# Side-chain recognition between a nanobody and a winged helix domain

The target is a winged helix-turn-helix domain-containing protein from Eubacteriales.

Target sequence: MIMDIERRCVTIRGQIIELTQKEYMILELLMTHQDKVFTKANLYESIWEDRYLGDDNVIKAHMSHLRNKLKKANPKTQYIETVWGLGYRLYKNRS

Starting nanobody binder, numbered sequentially along the chain: DVQLVESGGGLVQAGGSLRLSCAASGFNFRYSYMYWGRQAPGKGREWVSGIKPNGNSKAYASSVKGRFTISRDNAKNTLYLQMNNLKPEDTALYYCVKASIIIYVEEHTTIYEYYWGQGTQVTVSS

None of these binders was made or assayed; all structures and binding effects are predictions.

## Mutant 1

Two mutations in the binder's CDR1, Y to A at position 31 and S to G at position 32, decreased predicted affinity. Y31 had rested against target E6 and R8, while S32 only grazed E6. The mutant could not be placed reliably on the target, so the role of each truncation remained uncertain.

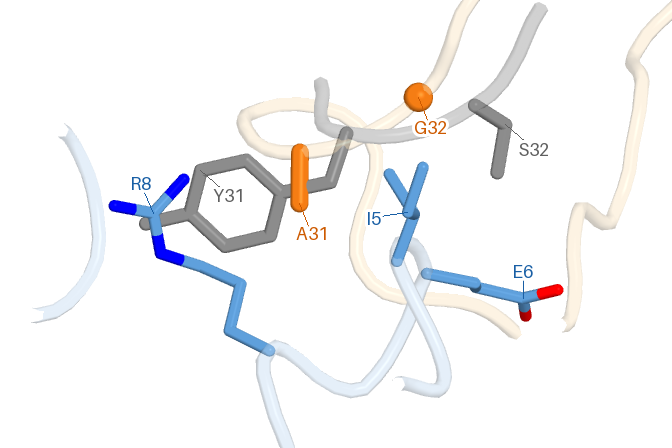
Y31A and S32G near target I5, E6 and R8, with old side chains gray, new ones orange and target residues blue. Only one of the repeated predictions is pictured each time, with dashes for its possible hydrogen bonds; the text follows the consensus of the predictions, so the two can differ.

## Mutant 2

With S to H at position 100, in CDR3, predicted binding was improved. Serine had offered a hydrogen bond to target E6. Histidine lay against target D4 and E6 and hydrogen-bonded to D4 and R7. Its ring can both donate and accept hydrogen bonds, which probably suited this charged patch. This mutant became the reference, the design on which further mutations were built and judged.

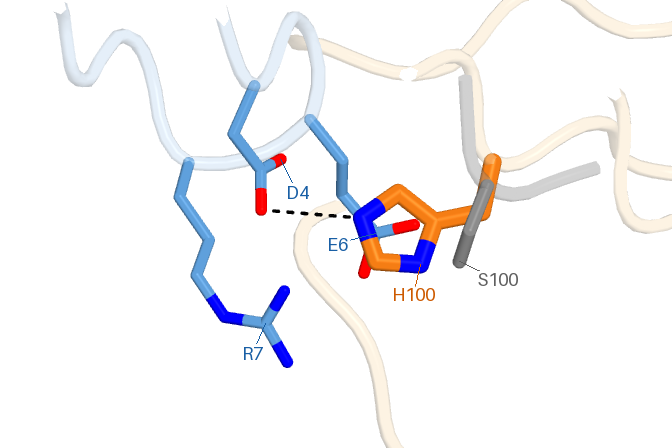
S100H with target D4, E6 and R7.

## Mutant 3

Combining H to Y at position 100 with I to F at position 102 gave a predicted loss. Tyrosine gave up the histidine's hydrogen bonds and only brushed target E6, whereas F102 kept the isoleucine's contact with target D4. Binder N28 gained a backbone hydrogen bond with target E6, evidently too little to compensate.

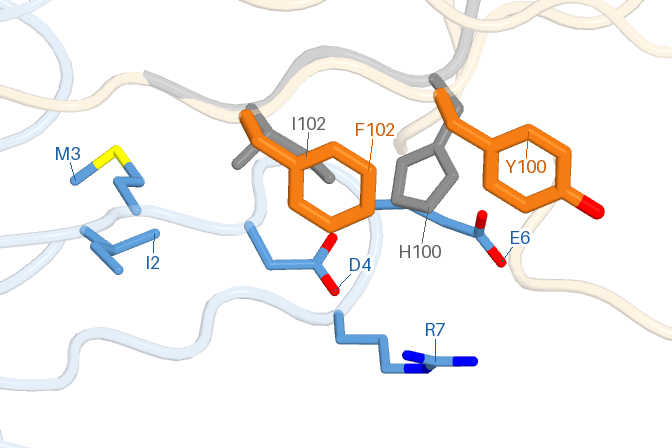
H100Y and I102F with target I2, M3, D4, E6 and R7.

## Mutant 4

The mutation Y to R at position 31 was disfavored by the calculation. Arginine still touched target R8 but lost the contact with E6, and binder E106 no longer leaned on target Y79. Placing a positive charge beside R8 probably added repulsion that the neutral tyrosine had avoided.

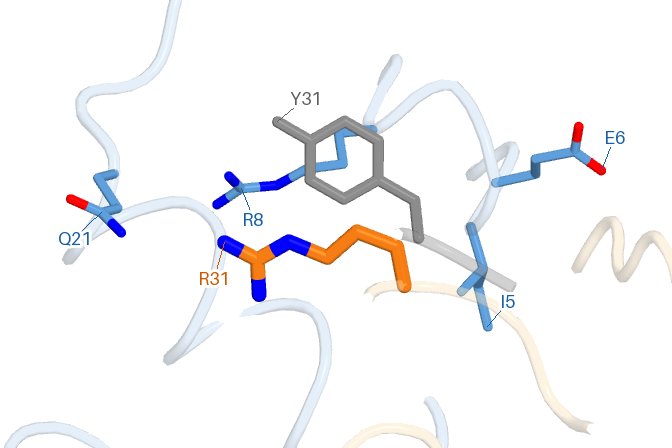
Y31R with target I5, E6, R8 and Q21.

## Mutant 5

A mutant carrying Y to N at position 31, I to L at position 101 and Y to F at position 104 was predicted to bind more weakly. N31 still met target E6 and R8, adding a hydrogen bond to the E6 backbone. L101 retained the packing and backbone pairing with target I5, and F104 stayed on target I2. These contacts did not explain the loss.

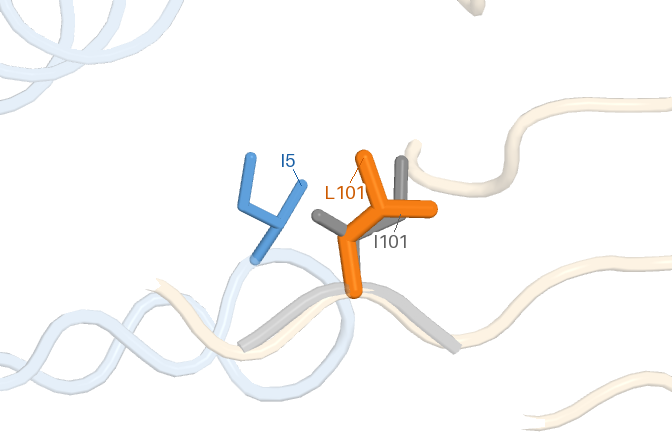
I101L with target I5.

## Mutant 6

Introducing N to R at position 28 and Y to K at position 31 sharply decreased predicted affinity. N28 had lain at the edge of target E6 and R7, and Y31 against E6 and R8. No dependable binding mode emerged, so repulsion between the new positive charges and the target's arginines was only a possible cause.

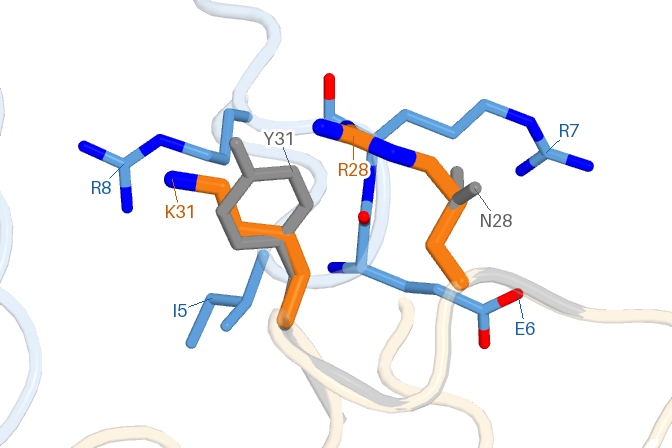
N28R and Y31K, overlaid on the reference's pose, near target I5, E6, R7 and R8.

## Mutant 7

On its own, H to F at position 100 produced a large predicted loss. Phenylalanine touched target E6 but lost all contact with D4 and R7. Together with the tyrosine result, this suggested that the site valued histidine's compact, polar ring more than aromatic character alone.

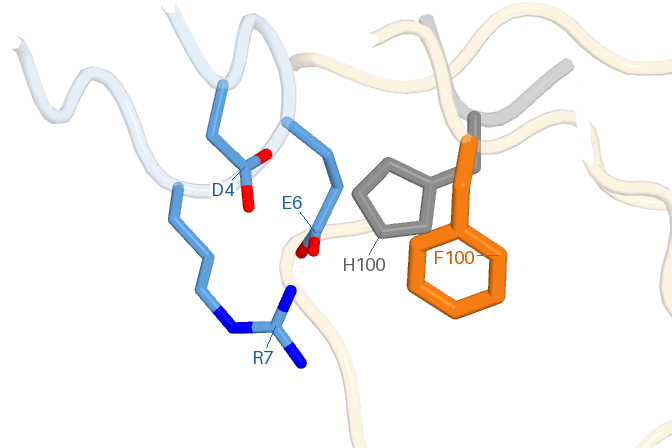
H100F with target D4, E6 and R7.

## Mutant 8

Predicted binding was greatly reduced by Y to F at position 33 together with E to Q at position 106. In the reference, Y33 contacted target I5, and E106 hydrogen-bonded to the target's M1 backbone and Y79. The mutations removed a hydroxyl and a charge, but the resulting pose was too uncertain to show which mattered.

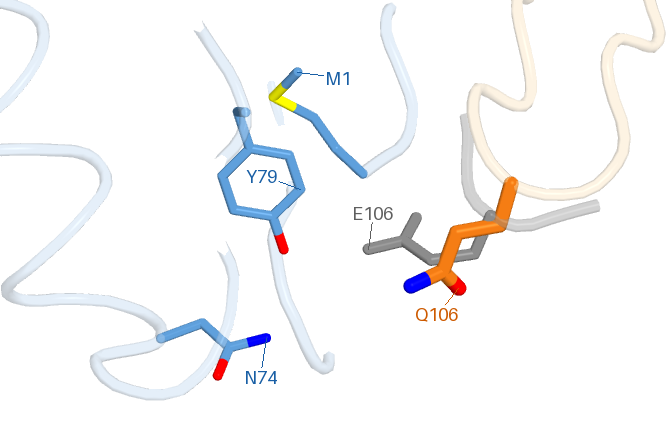
E106Q with target M1, N74 and Y79.

## Mutant 9

After N to M at position 56, in CDR2, predicted binding was essentially unchanged. Neither the polar nor the hydrophobic side chain made lasting contact with the target. The mutation was not retained.

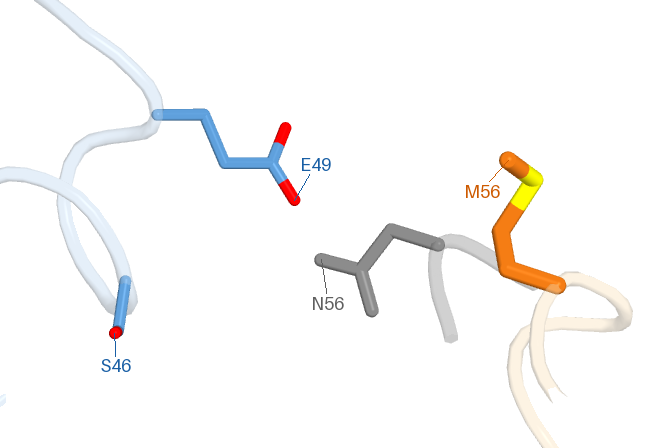
N56M with target S46 and E49.

## Mutant 10

The calculation disfavored the pairing of S to A at position 32 with H to S at position 100. Alanine lost a marginal contact with target E6. S100 regained its hydrogen bond to E6 but gave up those to D4 and R7, reversing the earlier gain and probably accounting for much of the decline.

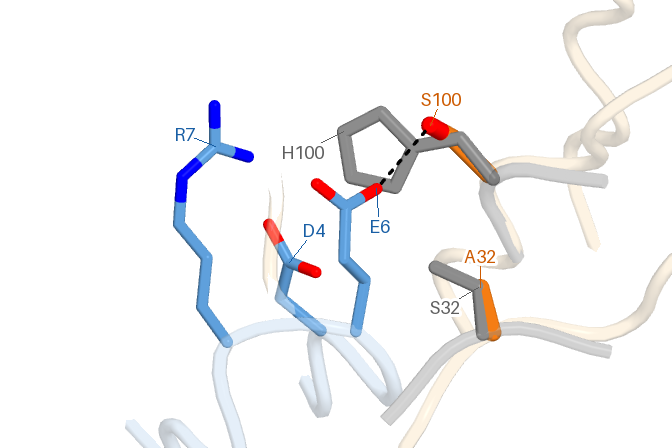
H100S and S32A with target D4, E6 and R7.

## Mutant 11

With E to L at position 106, the binder was predicted to bind far more weakly. Glutamate had rested on target Y79 and hydrogen-bonded to both that residue and the M1 backbone. A leucine side chain can form neither bond, a plausible cause, although the mutant's placement was unreliable.

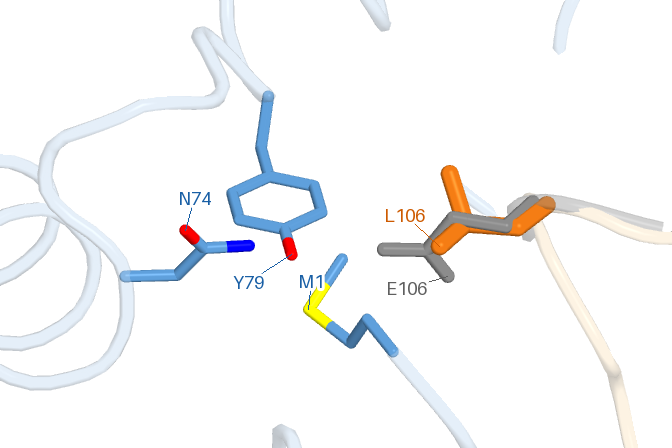
E106L with target M1, N74 and Y79.

## Mutant 12

Predicted affinity decreased with H to S at position 100 plus H to G at position 108. Serine again traded the interactions with target D4 and R7 for a hydrogen bond to E6. Glycine removed a faint contact with target N93, and its separate effect could not be judged.

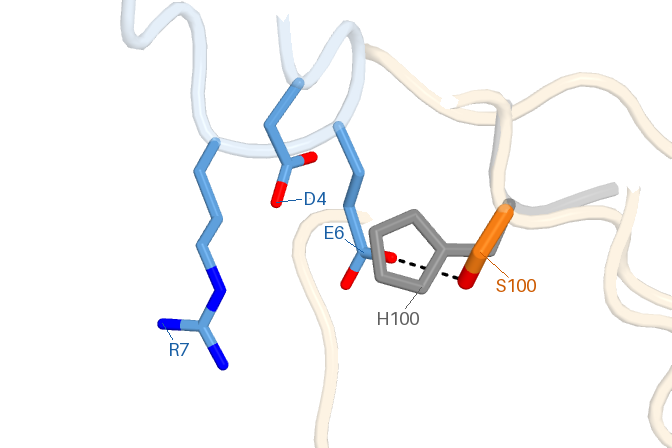
H100S with target D4, E6 and R7.

## Mutant 13

The single mutation I to F at position 101 led to a steep drop in predicted affinity. Both residues paired their backbone with target I5 and pressed against its side chain, so the contacts gave no explanation. The ring may have fitted less well than the compact, branched isoleucine.

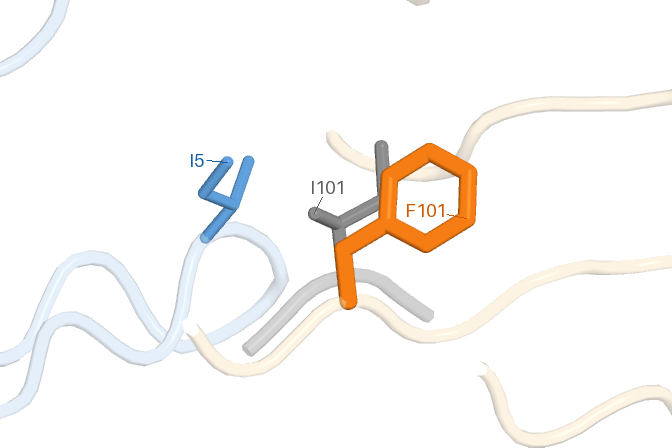
I101F with target I5.

## Mutant 14

Changing N to D at position 54 left predicted binding about the same. This CDR2 residue had no persistent target contact with or without the negative charge, and the reference was kept.

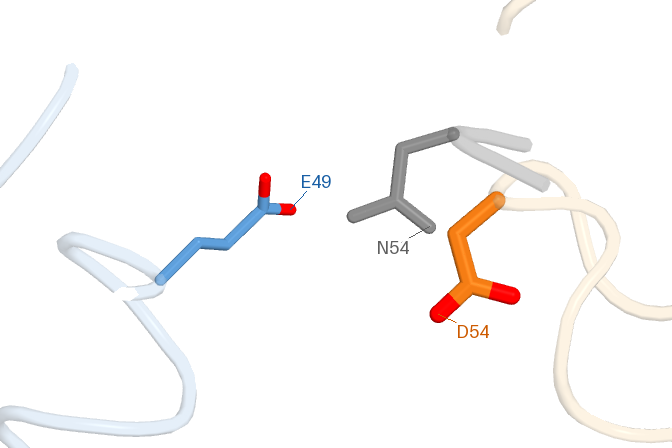
N54D with target E49.

## Mutant 15

Three mutations, N to P at position 28, V to F at position 105 and H to Y at position 108, together gave a predicted gain. Proline settled against target E6, which asparagine had only skimmed. F105 kept the backbone bond to target M1 and the contacts with M1, M31, Y79 and L90, and also reached Y91. Y108 lay against target K92 and hydrogen-bonded to the N93 backbone.

The broader coverage probably outweighed the loss of packing between binder E106 and target Y79, though no single mutation could be credited. All three entered the new reference.

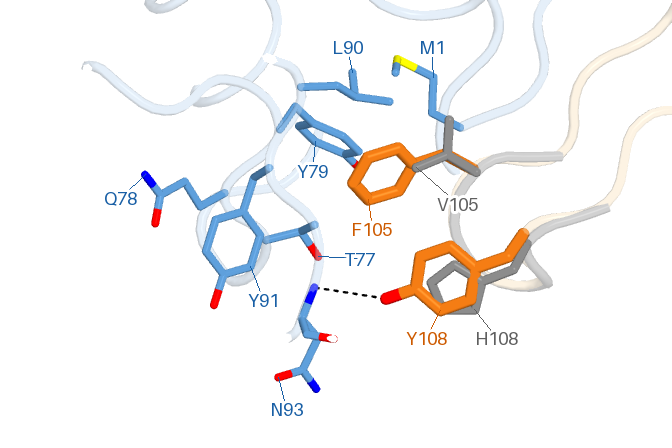
V105F and H108Y with target M1, Y79, L90, Y91 and N93.

## Mutant 16

In this new background, E to L at position 106 reduced predicted binding. The hydrogen bonds to the target's M1 backbone and Y79 disappeared, and leucine found no stable contact in their place. The penalty was milder than before, perhaps because the neighboring residues now gave more support.

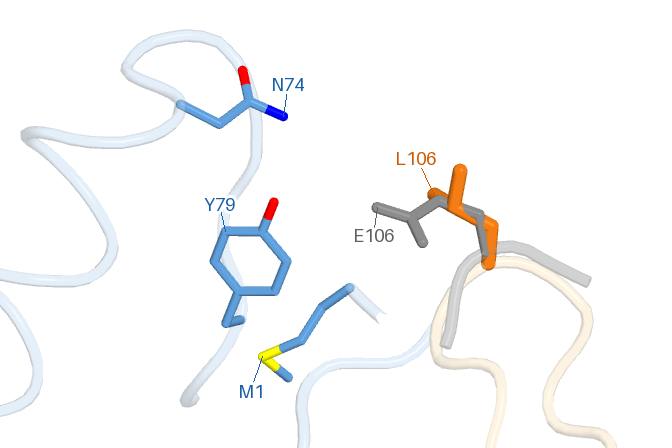
E106L with target M1, N74 and Y79.

## Mutant 17

The mutant with Y to D at position 31 and Y to R at position 104 was predicted to bind less tightly. D31 contacted target E6 and R8 but formed no salt bridge. R104 only skirted target M1 and I2, where tyrosine had offered I2 a flat packing surface. Binder F105 also lost target M31, and E106 its bond to target Y79, suggesting a loosened CDR3.

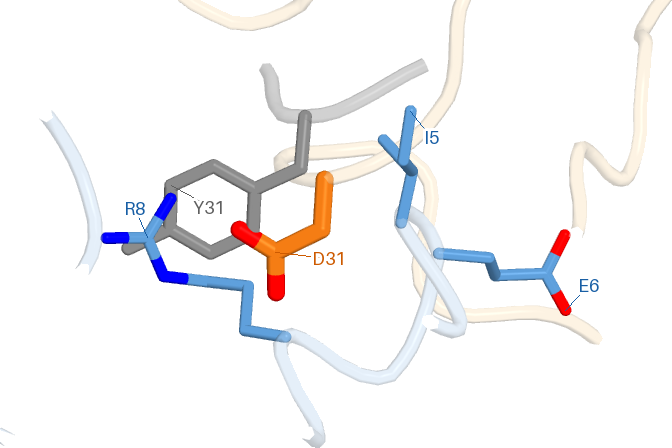
Y31D with target I5, E6 and R8.

## Mutant 18

Predicted affinity increased with S to T at position 32 and E to T at position 113. T32, like serine, scarcely reached target E6, and position 113 had no regular target contact in either form. Binder E106 even lost its hydrogen bond to target Y79. The contacts did not account for the gain, but both mutations were carried into the reference.

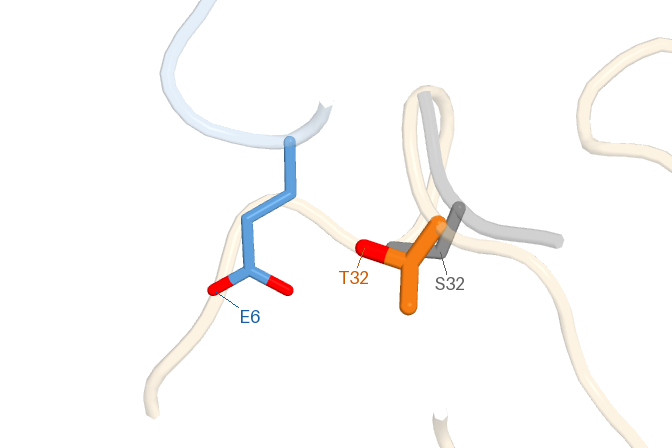
S32T with target E6.

## Mutant 19

Combining Y to T at position 31, I to R at position 102 and F to N at position 105 caused a large predicted loss. T31 kept target E6 and R8 and added a hydrogen bond to the E6 backbone. R102 packed against target D4, and binder E106 recovered its bond to target Y79. However, N105 held only target M1, abandoning M31, Y79, L90 and Y91. Uncovering this hydrophobic patch was the likeliest cause, although it was not tested alone.

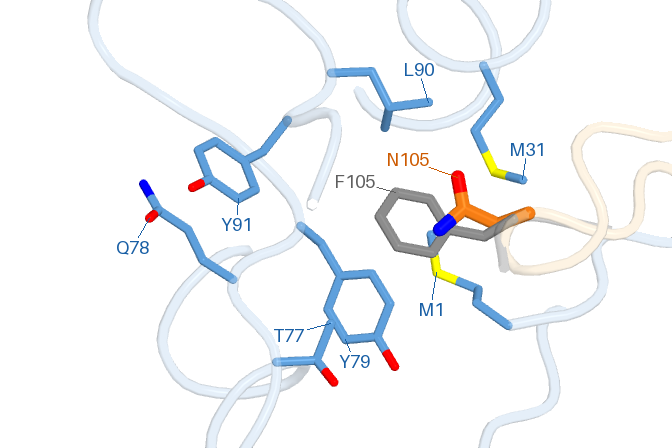
F105N with target M1, M31, Y79, L90 and Y91.

## The resulting design

Mutant 18 was the best design overall, carrying N28P, S32T, S100H, V105F, H108Y and E113T. It was predicted to bind far more tightly than the starting nanobody, with a confidently modelled interface.

Its sequence: DVQLVESGGGLVQAGGSLRLSCAASGFPFRYTYMYWGRQAPGKGREWVSGIKPNGNSKAYASSVKGRFTISRDNAKNTLYLQMNNLKPEDTALYYCVKAHIIIYFEEYTTIYTYYWGQGTQVTVSS

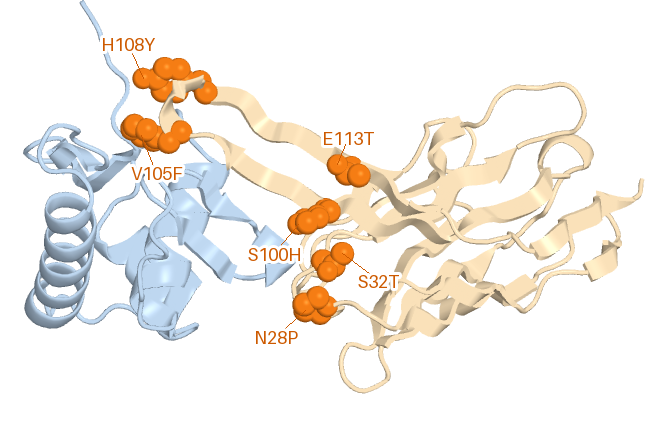
The whole final complex, with the target pale blue, the binder pale orange and side chains that differ from the start as orange spheres.

## What the predictions favor

The favored binder laid CDR3 along the target's N-terminal segment, pairing the backbones of binder residues 101, 103 and 105 with target I5, M3 and M1. Hydrophobic side chains accompanied this pairing: I101 on target I5, I103 on M3, I5 and M31, Y104 on I2, and F105 across M1, M31, Y79, L90 and Y91.

Polar groups flanked that core. The calculations favored histidine at position 100 beside target D4 and E6, and glutamate at position 106 bonding to the target's M1 backbone. Binder K98, never varied, formed a salt bridge with target E6, and no mutant improved on neutral, aromatic Y31 against target E6 and R8. Binder P28, T32, Y108 and T113 were favored only as parts of combinations.

The predictions argued against arginine at position 31, phenylalanine at positions 100 or 101, and leucine at position 106. Less directly, they also disfavored arginine at position 104 and a small polar residue at position 105. The mutations tried at CDR2 positions 54 and 56 offered no predicted benefit.